The target, a DUF4878 domain-containing protein from an unclassified Paenibacillus, poses a problem of mixed chemistry. Its site places aromatic and aliphatic side chains, which favor burial, beside charged groups and exposed backbone, which need hydrogen-bond partners if they give up water. A binder, here a nanobody, has to accommodate both.

The target sequence, possibly one domain of the protein, is: MLDGFRTIKQQKLSDDPELNSVVVSYLDDFNDIYKWSEYASDDFIAKVYMWCSGDTSESKTIDEMKALYAEISKETANITDYEINEMNKINADEYEVVVYRSWDNGSDDTAVYSMIKMDGVWKVDDRY

The starting nanobody is: EVQLVESGGGLVQAGGSLRLSCVASGILPDGDLLAWYRQPPGNERDWVATIVNSYERYADSVKGRFTVSRDNAKNTLYLQMNSLEPEDTATYYCWDFQRNIWGQGTLVTVSS

Predicted structure:
């Protein structure tokens, strides 16, 4: 039996190779905020922190937010696989990306990420 | 796929207790981060409590009075609310972080 076999499905990518690289890198690094945060806006990092911690205070730096999220995320499930199902252009500087995700707790879901181009660089900016 | 449904809200006098339930239509496996939020009338939605596995965190305004818990066998998240105050009047929502899904809410009214 192929118990060690890992299936990575072909991704449905856009015509923009830099956007594609950012989306794939974010998803490949999803389980480590110190890595995926390189591909995300500060606003998205703050949103993820607030969603997990409930802390709406304005007193924490981005590095402090990452550290607390990293501690909380030791308790959360990790993704084991993903499939990019759609990359939908909204305008020149904005895409929505539909991603199917499999988790190590046996669950799966679909998320929609908002990608925005900030100062010439694509970043993950929101998740619906 | 997964839907969340809150229940247990109602009218209660100050000092009273209520237990809210949030039942999921699908499996709520270990490692999902779940939360309670509330929206007081005419105000924005405020965080109340978070639970993931053994990690629990509470807003300062409810600490010591509210307890979050979960029953994995029943796919249910609970919020035990004691020593209720009129300021706790709100619609209470449960939320799943991983899936970014909200319940429809259950209204709690605390009268003086």
């Amino acid at each position: 039996m192929l118990d060690g076999f890992r299936t990575i499905k072909q991704q449905k990518l856009s015509d923009d190779p830099e956007l594609n690289s950012v989306v794939v890198s974010y998803l490949d690094d999803f389980n480590d905020i110190y890595k995926w945060s390189e591909y995300a806006s500060d606003d998205f990092i703050a949103k993820v922190y607030m969603w997990c911690s409930g802390d709406t205070s304005e007193s924490k730096t981005i590095d402090e937010m990452k550290a607390l999220y990293a501690e909380i995320s030791k308790e959360t499930a990790n993704i084991t696989d993903y499939e990019i199902n759609e990359m939908n252009k909204i305008n020149a500087d904005e895409y929505e990306v539909v991603v199917y995700r499999s988790w190590d707790n046996g669950s799966d879901d679909t998320a929609v990420y908002s990608m925005i181009k900030m100062d010439g660089v694509w970043k993950v900016d929101d998740r619906y | 796929e997964v839907q969340l449904v809150e229940s247990g809200g109602g009218l209660v006098q100050a000092g009273g207790s209520l237990r809210l339930s949030c039942v999921a239509s699908g499996i709520l496996p270990d490692g999902d981060l779940l939360a309670w939020y509330r929206q007081p009338p005419g105000n924005e939605r405020d965080w109340v409590a978070t639970i993931v596995n053994s990690y629990e965190r509470y807003a300062d305004s409810v600490k010591g009075r509210f307890t979050v818990s979960r029953d994995n066998a029943k796919n249910t998240l609970y919020l035990q609310m004691n020593s209720l105050e009129p300021e706790d009047t709100a619609t209470y929502y449960c939320w799943d972080f991983q899936r970014n899904i909200w319940g429809q809410g259950t209204l709690v009214t605390v009268s003086s």

Numbering runs sequentially along each chain, without an antibody scheme. Every structure, and every gain, loss or tie, is a computational estimate rather than a measurement. Each mutant is built on and compared with the baseline, the best design so far.

At the start, the binder's CDR1 loop hydrogen-bonds to target A77 and N105, and CDR2 lies along the helix bearing target I72 and E75. CDR3 reaches target W51, W103 and R127.

## Mutant 1: positions 33 and 55

Changing L to R at position 33 in CDR1 and Y to N at position 55 in CDR2 gives a mutant that scores far below the baseline. It has no reliable modelled pose. Binder L33 originally rests against target C52 and T76, and Y55 against target I72. Arginine may be too long and charged for that largely nonpolar spot, though the substitutions are not separated here.

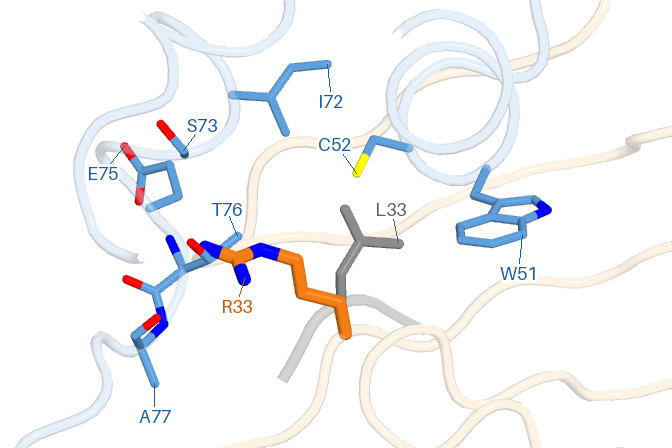
L to R at position 33, laid onto the earlier design's pose near target C52 and T76, with the old side chain gray, the new one orange and target residues blue. Throughout, dashed lines are the polar contacts of just the one model drawn; the text goes by what most predictions agree on, which may be fewer bonds.

## Mutant 2: positions 55 and 97

With Y to N at position 55 and F to L at position 97 in CDR3, the mutant scores level with the baseline. Binder N55 gives up target I72 and only grazes E75, while binder D32 loses its hydrogen bond to target N105. Leucine preserves phenylalanine's contacts with target W51 and C52 and its backbone bond to R127. Asparagine's tolerance here casts suspicion on the arginine in mutant 1.

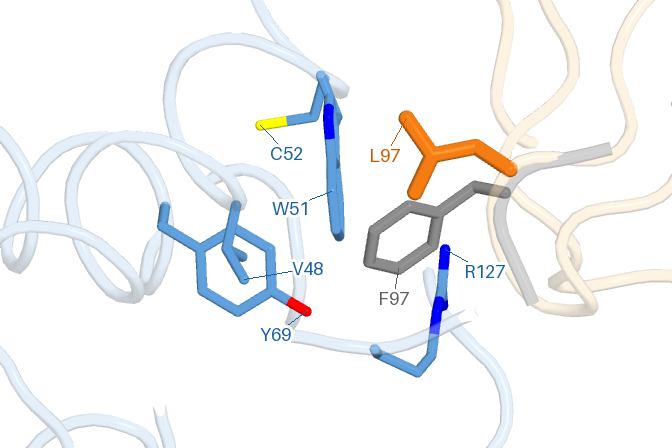
F to L at position 97, with target W51, C52 and R127.

## Mutant 3: positions 31, 53 and 100

This mutant combines G to L at position 31, N to R at position 53 and N to L at position 100, and scores far below the baseline. No dependable pose emerges. The original residues span all three loops: binder G31 and N53 bond to the backbone of target A77 and E75, respectively, and binder N100 touches target Y128. Any of the substitutions could be responsible.

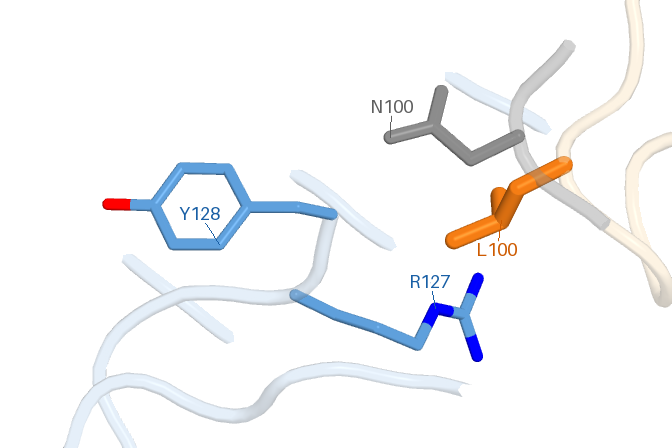
N to L at position 100, with target R127 and Y128.

## Mutant 4: position 28

Substituting L to S at position 28 in CDR1 scores above the baseline. Leucine has no consistent target contact, whereas serine sits against target N105. Binder P29 loses contact with N105, and binder L33 with target T76. A small polar side chain probably suits this polar loop better than a bulky hydrocarbon. This mutant becomes the baseline.

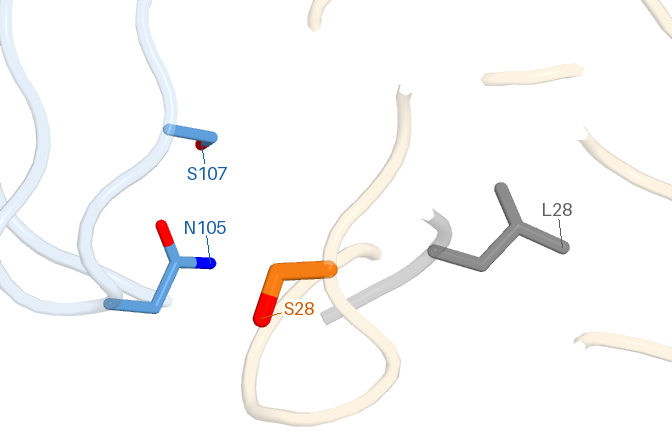
L to S at position 28, with target N105 and S107.

## Mutant 5: positions 30, 31 and 32

Together, D to Y at position 30, G to F at position 31 and D to F at position 32 score far below the baseline. The model cannot place the binder convincingly. In the baseline, binder D30 and D32 hydrogen-bond to target N105, flanking G31's bond to target A77. Consecutive aromatic rings plausibly crowd this close, polar fit.

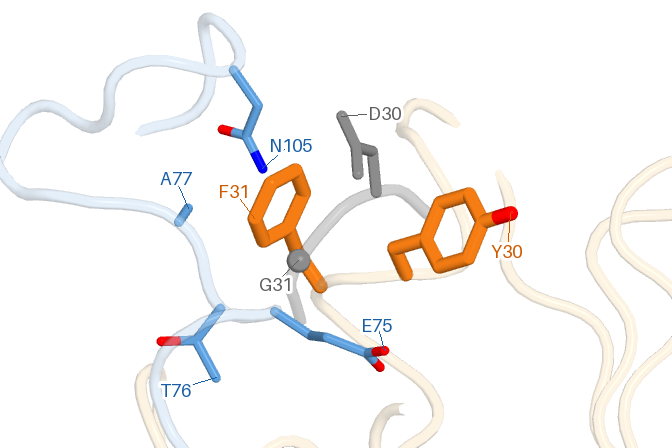
G to F at position 31 and D to Y at position 30, with target A77 and N105.

## Mutant 6: positions 33 and 55

Pairing L to I at position 33 with Y to E at position 55 leaves the mutant far below the baseline. Isoleucine keeps target C52 and adds I72 and T76, but glutamate loses tyrosine's contact with I72 and finds no steady partner. Binder S28 and D32 also release target N105, despite new contacts elsewhere. Since asparagine is tolerated at 55, losing the ring seems an insufficient explanation. Repulsion from target E71 and E75 may contribute, as may isoleucine's branching.

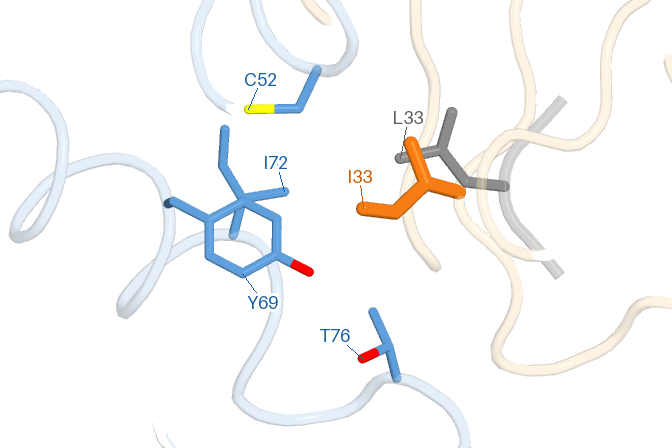
L to I at position 33, with target C52, I72 and T76.

## Mutant 7: positions 57, 95 and 97

The mutant carrying R to V at position 57, W to Y at position 95 and F to S at position 97 scores below the baseline. Valine loses arginine's hydrogen bond to the backbone of target S53. Tyrosine only brushes target W51, which tryptophan rests against. Serine retains target W51 and the backbone bond to R127, but loses C52. Smaller side chains probably cover this patch less well, though their individual costs are unknown.

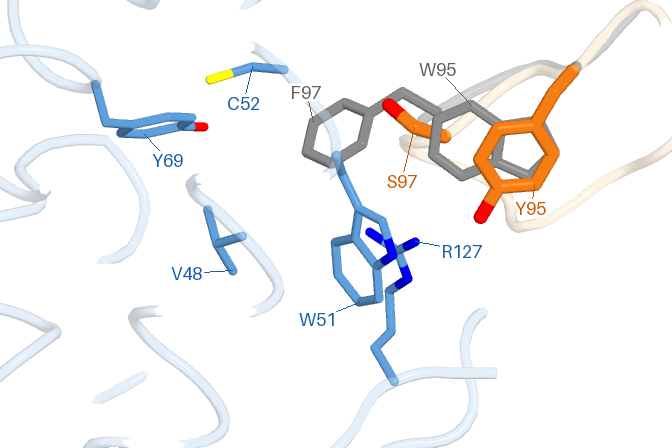
F to S at position 97 and W to Y at position 95, with target W51, C52 and R127.

## Mutant 8: position 98

Q to F at position 98 in CDR3 scores about even with the baseline. The backbone bonds to target R101 and R127 persist, as does contact with W103, and the ring also reaches target T76. Binder S54 gains a bond to target E75, and binder F97 meets target Y69. More contacts do not guarantee a better design, and the baseline keeps glutamine.

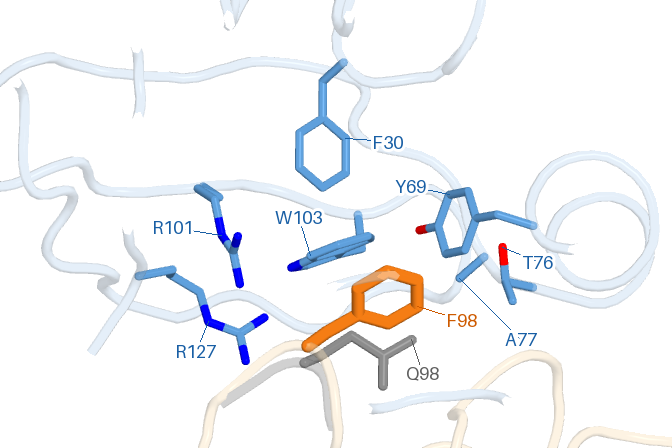
Q to F at position 98, with target T76, R101, W103 and R127.

## Mutant 9: positions 33 and 99

L to V at position 33, made with R to T at position 99, scores below the baseline. Valine still touches target C52. Threonine stays against target D109 but loses arginine's salt bridge to it and hydrogen bond to target S107. The missing charge pair is a likely cost, although valine's effect is not isolated and binder D32 also loses its bond to target N105.

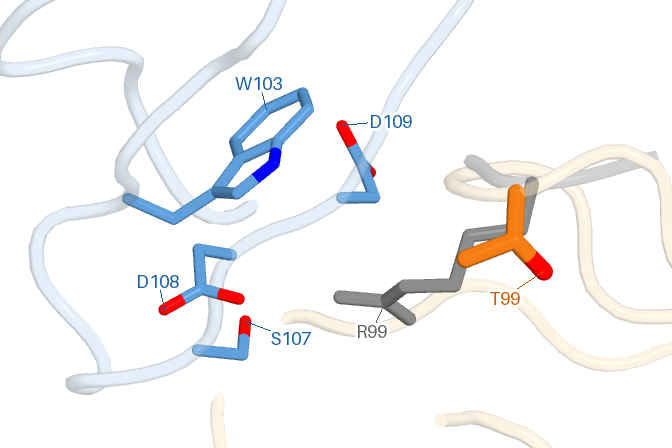
R to T at position 99, with target S107 and D109.

## Mutant 10: position 55

After Y to F at position 55, the mutant scores much the same as the baseline. Either ring lies against target I72, so tyrosine's hydroxyl appears dispensable. The substitution is not carried into the next mutant.

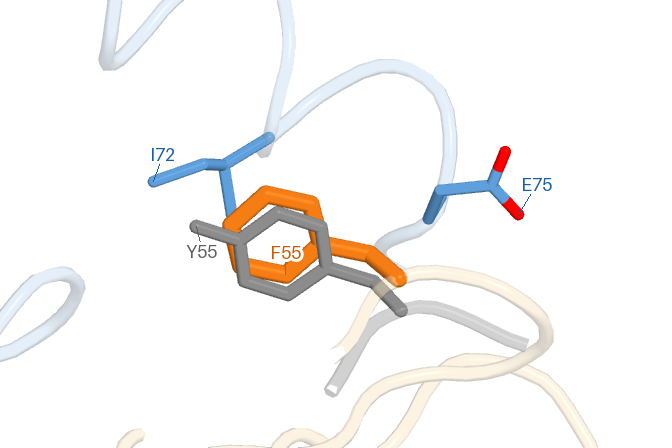
Y to F at position 55, with target I72 and E75.

## Mutant 11: positions 30 and 54

D to F at position 30 and S to R at position 54 put the mutant far below the baseline. Neither new side chain holds a target contact, whereas binder D30 bonds to target N105 through its backbone and S54 skims target E75. Binder S28 and D32 also leave N105, and G31 loses target A77, whose backbone now bonds to D32. CDR1 seems to have slipped out of register.

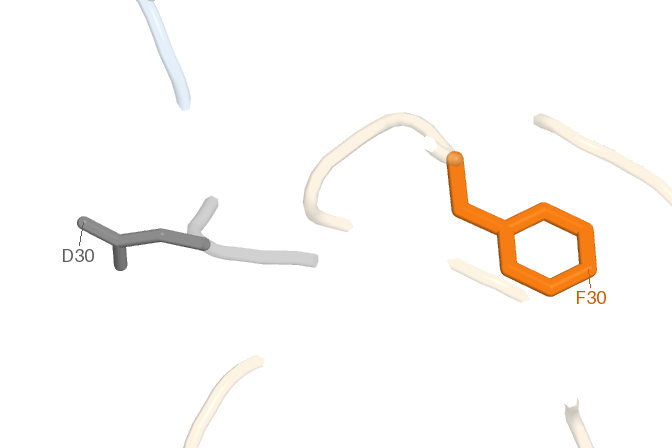
D to F at position 30, with the old binder laid onto the new pose and no target residue near enough to draw.

## Mutant 12: positions 30, 53 and 99

Combining D to Y at position 30, N to Y at position 53 and R to H at position 99 scores below the baseline. Binder Y30 keeps the backbone bond to target N105, so a ring here need not dislodge CDR1. Binder Y53 touches target E75 without asparagine's hydrogen bond. Histidine meets target W103 and hydrogen-bonds to D109, but loses the salt bridge and the S107 bond. Its mostly neutral ring may be a poor replacement for arginine.

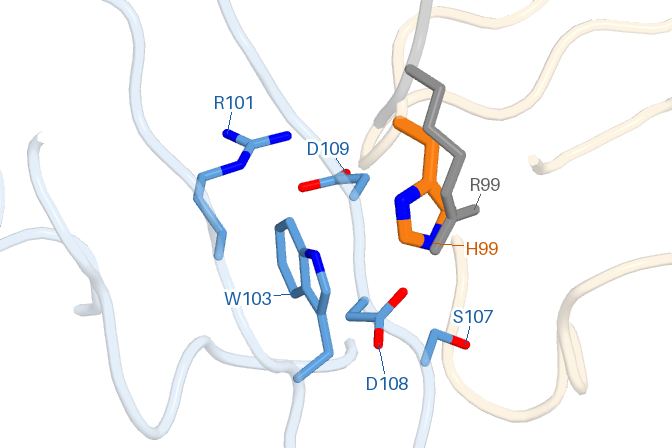
R to H at position 99, with target W103, S107 and D109.

## Mutant 13: position 31

On its own, G to I at position 31 scores far below the baseline. The backbone bond to target A77 disappears, and binder S28, D30 and D32 all lose target N105. New contacts in CDR2 and CDR3 do not compensate. Glycine probably permits a close approach or backbone shape that bulky residues cannot, which would also fit mutants 3 and 5.

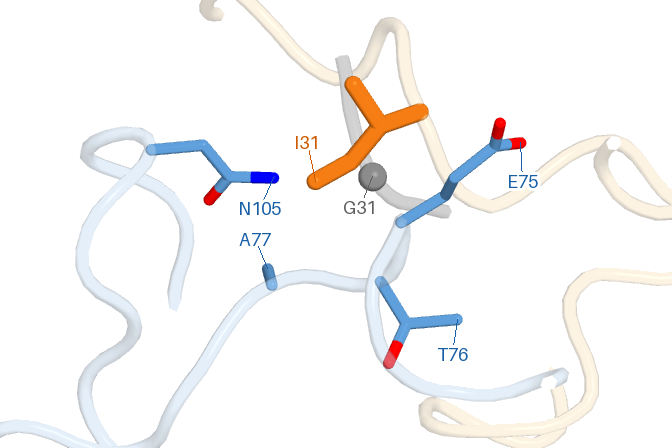
G to I at position 31, with target A77 and N105.

## Mutant 14: positions 32 and 53

With D to E at position 32 and N to G at position 53, the mutant scores above the baseline. The longer acid keeps the bond to target N105, and binder S28 gains one to that residue's backbone. Glycine surrenders asparagine's bond to target E75, but neighboring binder S54 forms its own. Binder R99 loses its bond to target S107, and N100 its contact with target Y128. The loops may settle more comfortably, though neither substitution can be credited alone. Both enter the baseline.

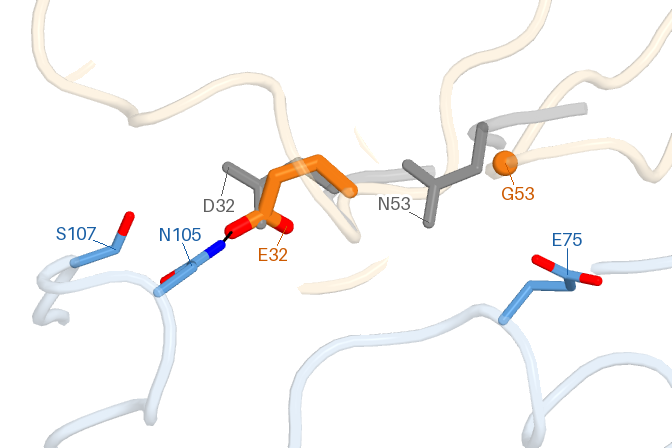
D to E at position 32 and N to G at position 53, with target E75, N105 and S107.

## Mutant 15: positions 28, 98 and 99

S to L at position 28, Q to R at position 98 and R to K at position 99 together score below the baseline. Restoring leucine removes serine's bonds to target N105 and S107, consistent with mutant 4. Binder R98 adds bonds to target T76 and A77. Lysine bonds to the backbone of target D108 instead of pairing with D109, suggesting that positive charge alone does not secure the salt bridge.

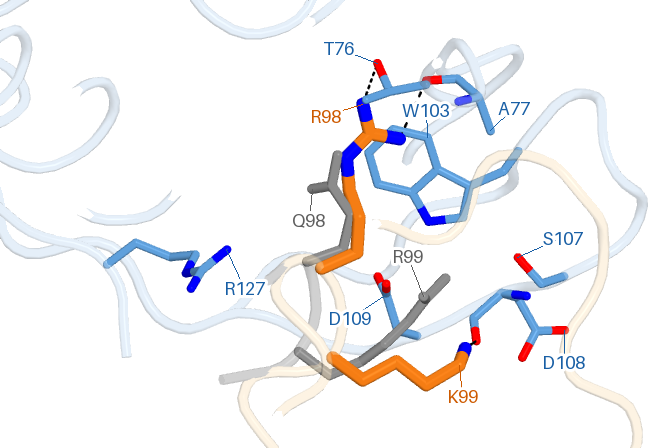
Q to R at position 98 and R to K at position 99, with target T76, A77, D108 and D109.

## Mutant 16: positions 50, 55 and 98

T to L at position 50, Y to F at position 55 and Q to F at position 98 yield a mutant that scores above the baseline. In CDR2, leucine trades threonine's bond to the backbone of target C52 for nonpolar contact, while binder L33 shifts from C52 to target I72 and T76. Binder F55 adds target E71 to I72. Binder F98 keeps target R101 and W103 and gains F30, T76 and a backbone bond to R127.

Each phenylalanine is neutral alone on an earlier baseline, so the gain may come from leucine or from the combination. All three substitutions are kept.

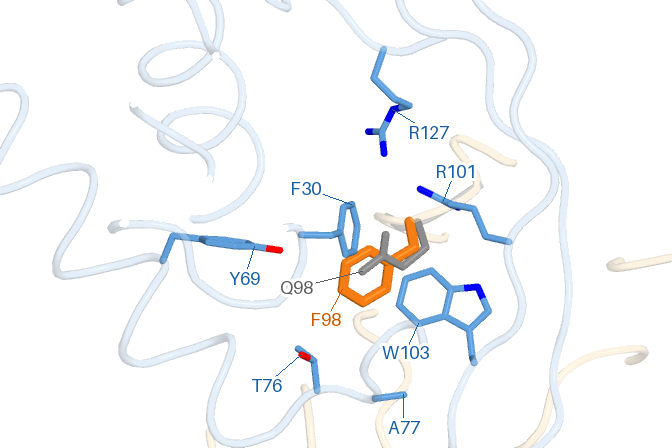
Q to F at position 98, with target F30, T76, R101, W103 and R127.

## What the target wants

Mutant 16 is the best design overall, scoring far above the start with a confidently predicted interface. Its sequence is: EVQLVESGGGLVQAGGSLRLSCVASGISPDGELLAWYRQPPGNERDWVALIVGSFERYADSVKGRFTVSRDNAKNTLYLQMNSLEPEDTATYYCWDFFRNIWGQGTLVTVSS

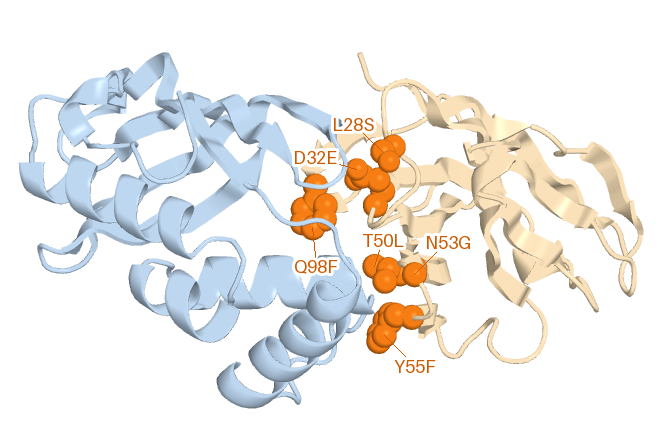
The final complex, with the target pale blue, the binder pale orange and side chains that differ from the start as orange spheres.

The predictions favor a compact, polar CDR1 against target A77, N105 and S107: serine at binder position 28, glycine at 31, and acids at 30 and 32. Positions 28 and 31 have the clearest evidence, because each is tested alone.

Over target W51, C52, I72 and T76, they favor nonpolar cover from binder L33, L50, V52, W95 and F97, supported by framework W47, with leucine apparently acceptable at 97. Binder G53 and S54 suit the edge near target E75. Position 55 accepts tyrosine or phenylalanine, and position 98 glutamine or phenylalanine, with its backbone bonding to target R101 and R127. Arginine is the preferred residue at 99, opposite target D109.

Above all, the predictions discourage bulk at binder position 31 and a return to leucine at 28. More tentatively, since these changes come only in combinations, they argue against a positive charge at 33, an acid at 55, shrinking 95 and 97 together, and replacing the arginine at 99.